The target is a response regulator receiver protein from Cyanothece sp., possibly a single domain of the full protein. Its binding site comprised a helical face, carrying both leucines and charged side chains, and the loops and strand ends beside it.

Target sequence: MKALIVDQCLLLGTLLSRDLQDLGIGAIAVDTIARAKTEILRSKPDVLITDLFFKDGDFLEFASYRELFPIILLTIHHDSIGSDELKKGVDTCLHKSVNPIPLLVVAEKLVERRRAATLCRPILSGKI

Starting minibinder sequence: SKDRRELLKVLEKIMDLFDKGDNKEEKEEIRKELKRQVRKYEKRIKRKRDDGSEEDLMFYLIYKRLSRLMKNGDENARSIVREIYDLLKAQEDQ

All structures and outcomes here came from computation, and no affinity was measured. The binder met the target mainly through its third and fourth helices. Each design made one substitution in the parent, the best binder up to that point.

The first design, L61N, replaced a helix 3 leucine that packed against the target's Leu12 and Ser97. It was predicted to impair binding. The complex could not be modelled reliably, so the cause was uncertain, though a polar amide may have been a poor replacement for leucine in this setting.

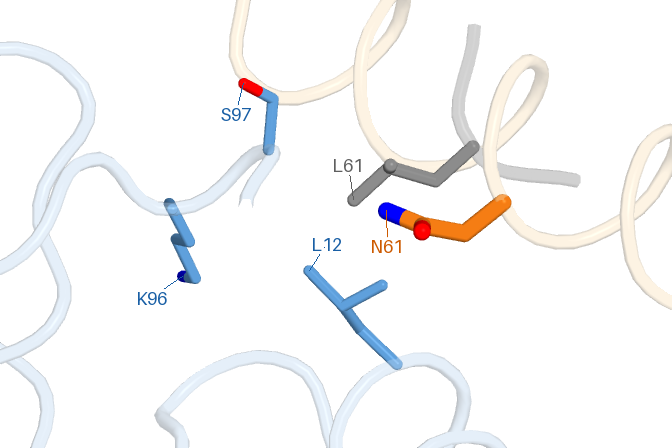
L61N near target Leu12, Lys96 and Ser97, with the old side chain gray, the new one orange and target residues blue. These views use one predicted model apiece and draw its polar contacts as dashes; some don't hold up in repeat predictions, and the text doesn't count them.

I80L altered a helix 4 isoleucine that had no consistent contact with the target. Predicted binding stayed about level. Leucine reached the target's Leu15 and Arg18, but these added contacts apparently counted for little.

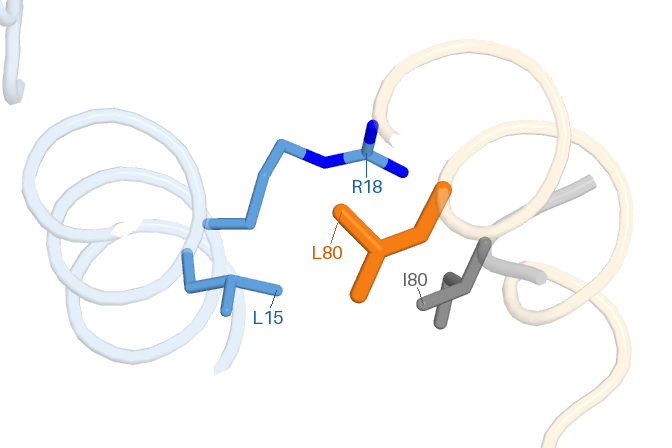
I80L with target Leu15 and Arg18.

Further along helix 4, Q91M replaced a glutamine that only grazed the target's Cys9 and Leu11. No real change in affinity was expected. Methionine packed against both, a reasonable nonpolar match that did not earn it a place in the parent.

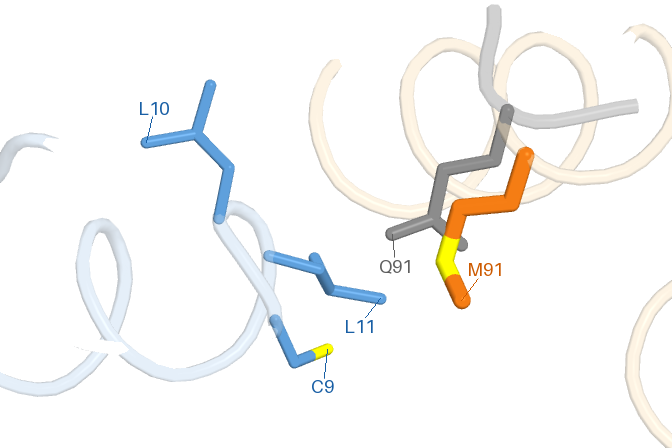
Q91M with target Cys9, Leu10 and Leu11.

In the loop before helix 3, S53N changed a serine that brushed the target's Ile76. The prediction hardly moved. Asparagine made equally slight contact, although two new salt bridges appeared elsewhere.

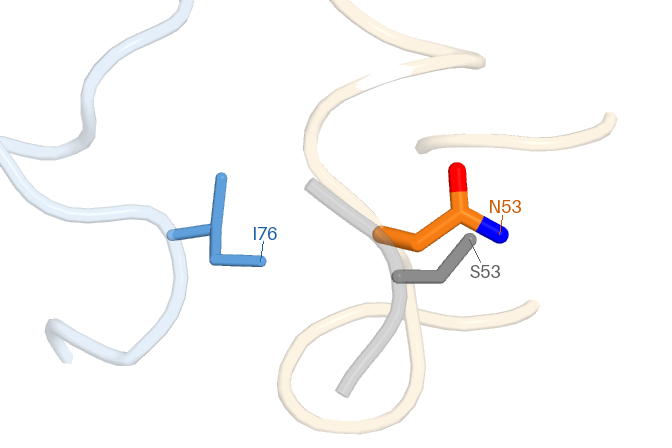
S53N with target Ile76.

R49K, in the same loop, replaced an arginine with no regular target partner. This was predicted to be neutral. Lysine kept the positive charge and only skimmed the target's Ile76, so the starting binder remained the parent.

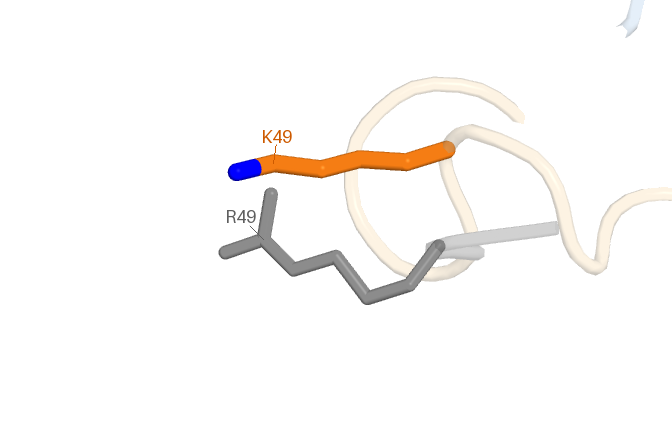
R49K, with the old binder laid onto the new pose and no target residue near enough to draw.

I62V removed one carbon from a helix 3 side chain that rested on the target's Leu11. The result was a predicted gain, and this design became the parent. Valine preserved the Leu11 contact. The smaller branched side chain may have let the helices fit together more comfortably, but the contacts alone did not explain the gain.

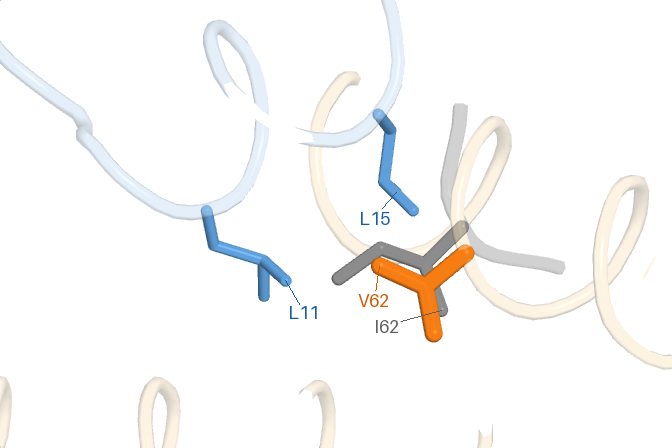
I62V with target Leu11 and Leu15.

E83G replaced the helix 4 glutamate that formed a salt bridge with the target's Arg18. A large predicted loss followed, and no dependable binding pose emerged. Glycine could not pair with arginine and also tends to destabilize helices, so either effect might have contributed.

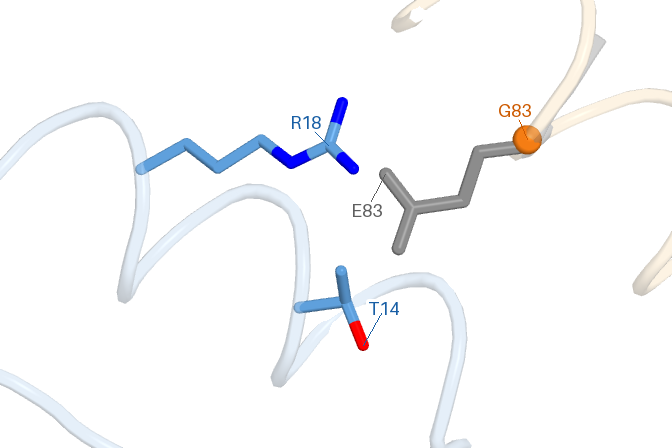
E83G with target Thr14 and Arg18.

On helix 3, R65H changed an arginine that hydrogen-bonded to the backbone of the target's Leu15 and formed a salt bridge with its Asp19. The substitution was expected to enhance affinity and was carried forward. Histidine packed on Leu15 and hydrogen-bonded to Asp19, suggesting that a compact polar ring suited this boundary between nonpolar and charged surface. The binder's Asp50 also gained contacts with the target's His77, Asp79 and Ser80.

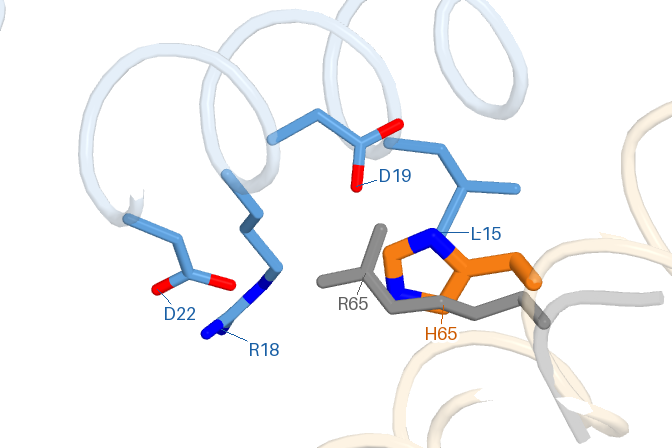
R65H with target Leu15, Arg18, Asp19 and Asp22.

The next design made L61N in the parent carrying Val62 and His65, where Leu61 packed on the target's Leu12. It was predicted to boost binding greatly and became the new parent. Asparagine still touched Leu12. Elsewhere, the binder's Arg49 reached target His95 and its Glu54 formed a salt bridge with target Lys96, while its Lys64 lost a hydrogen bond to target Asn99. Since the same substitution had been unfavorable in the starting binder, its effect evidently depended on context. One or both earlier changes may have allowed a shifted fit that accommodated the amide.

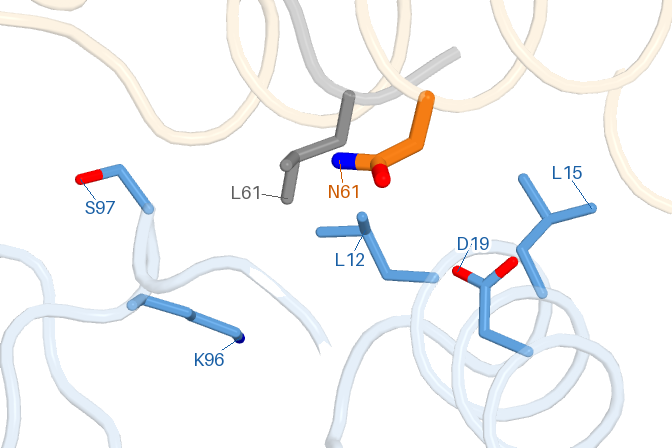
L61N with target Leu12, Leu15, Asp19, Lys96 and Ser97.

E92R reversed the charge of a glutamate near the end of helix 4 that made no lasting target contact. Predicted binding was essentially unchanged. Arginine found no partner either, as might be expected outside the interface.

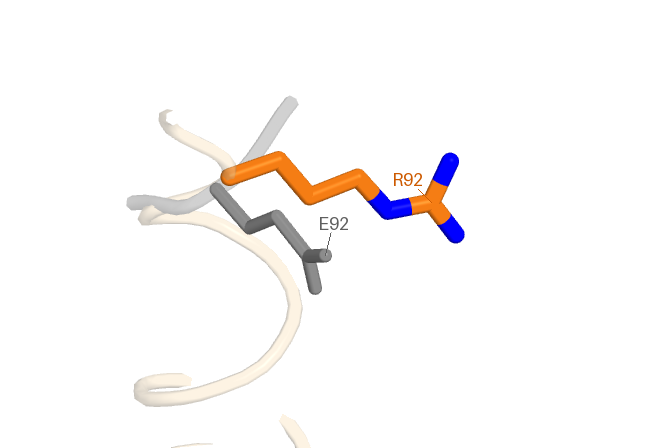
E92R, with no target residue near enough to draw.

E54Q neutralized a helix 3 glutamate that packed on the target's Leu12 and Lys96, pairing with the lysine's charge while lying near the target's acidic Asp7 and Asp51. Neither gain nor loss was predicted. Glutamine still packed on Leu12 and hydrogen-bonded to Lys96, so relief from repulsion may have offset the lost salt bridge.

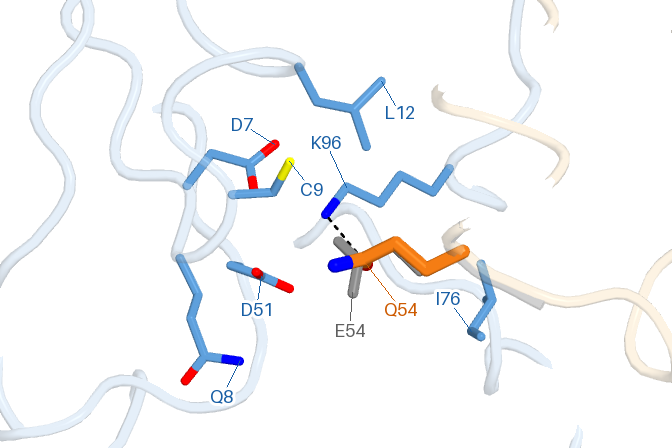
E54Q with target residues including Asp7, Leu12, Asp51 and Lys96.

L57M replaced a helix 3 leucine lying against the target's Lys96 and Ser97. It was predicted to diminish binding sharply. Methionine kept both contacts and added the target's Ile76, but the binder's Arg49 left target His95 and its His65 lost a hydrogen bond to the backbone of target Leu15. The longer side chain may have nudged the binder out of its favored position.

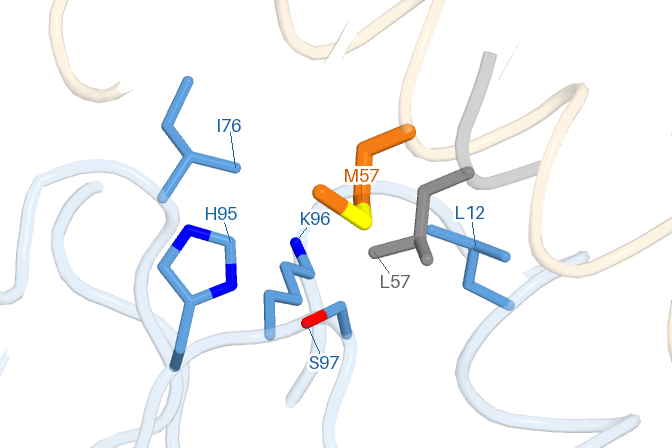
L57M with target Leu12, Ile76, His95, Lys96 and Ser97.

I80Y put an aromatic ring on helix 4, where the parent's isoleucine now touched the target's Arg18. Expected affinity remained similar. Tyrosine also packed on Arg18; taken with the leucine variant, this suggested a tolerant position.

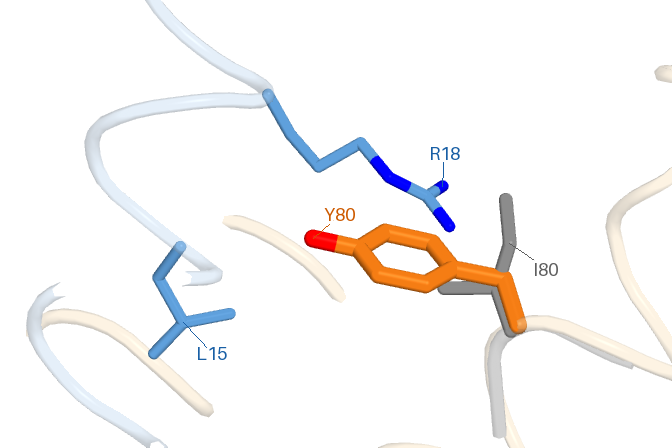
I80Y with target Leu15 and Arg18.

One helical turn away, I84M changed an isoleucine that packed on the target's Leu11 and Leu15. The design was predicted to bind about as well as its parent. Methionine retained both contacts, so nonpolar character probably mattered more here than exact shape.

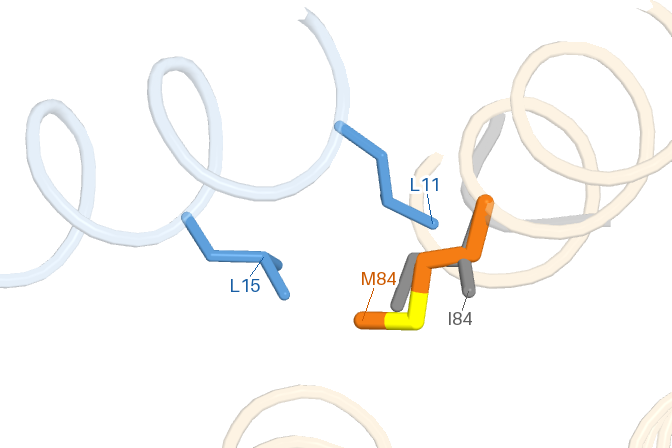
I84M with target Leu11 and Leu15.

R68F replaced a helix 3 arginine that formed a salt bridge with the target's Asp19. This was expected to reduce affinity. Phenylalanine made no sustained target contact, and the binder's Val62 and His65 each lost an interaction with target Leu15. An uncharged ring presumably could not take over the pairing with aspartate.

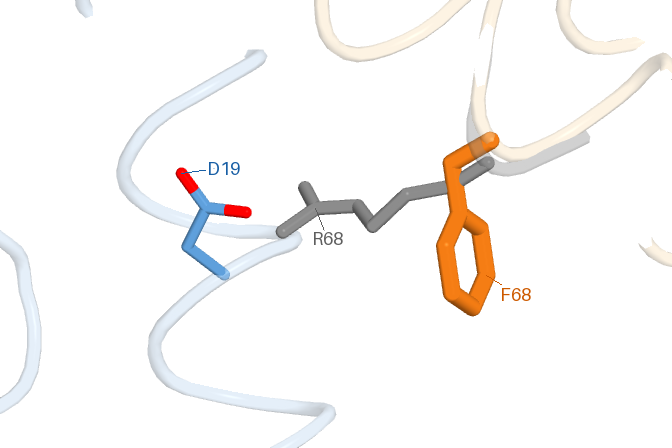
R68F with target Asp19.

E83A changed the binder's Glu83, still paired with the target's Arg18. It was predicted to impair binding severely. Alanine did not engage the target, and the binder's Leu87 lost its packing on target Leu10 and Thr14. Because alanine favors helices yet shared glycine's large predicted loss, the missing salt bridge was the likelier common cause.

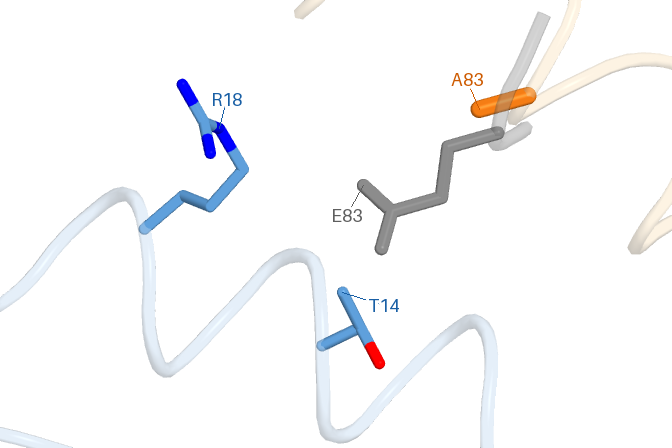
E83A with target Thr14 and Arg18.

The best design overall combined I62V, R65H and L61N. It was predicted to bind far better than the starting binder, and its interface was modelled with confidence.

Final sequence: SKDRRELLKVLEKIMDLFDKGDNKEEKEEIRKELKRQVRKYEKRIKRKRDDGSEEDLMFYNVYKHLSRLMKNGDENARSIVREIYDLLKAQEDQ

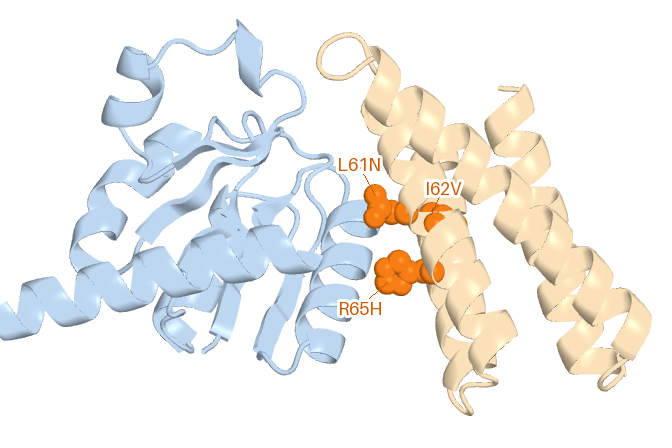
The final complex, with the target pale blue, the binder pale orange and the side chains that differ from the start as orange spheres.

For this target, the predictions favored a nonpolar center flanked by matched charges. The binder's Met58, Val62, Ile84, Leu87 and Leu88 covered the target patch around Leu11, Leu12 and Leu15, with valine preferred to isoleucine at 62 and methionine tolerated at 84. On either side, the binder was best served by Glu83 facing target Arg18, and by Arg68 and the compact, polar His65 facing target Asp19. Leucine was preferred at binder position 57, against target Lys96 and Ser97, while asparagine at 61 was favored only once Val62 and His65 were present. Binder positions 54, 80 and 92 accepted the alternatives tried, as did 49, 53 and 91 in the starting binder. The predictions argued against stripping the acidic side chain from 83, exchanging the charge at 68 for an aromatic ring, or lengthening 57 to methionine, and extra contacts alone were no assurance of a predicted gain.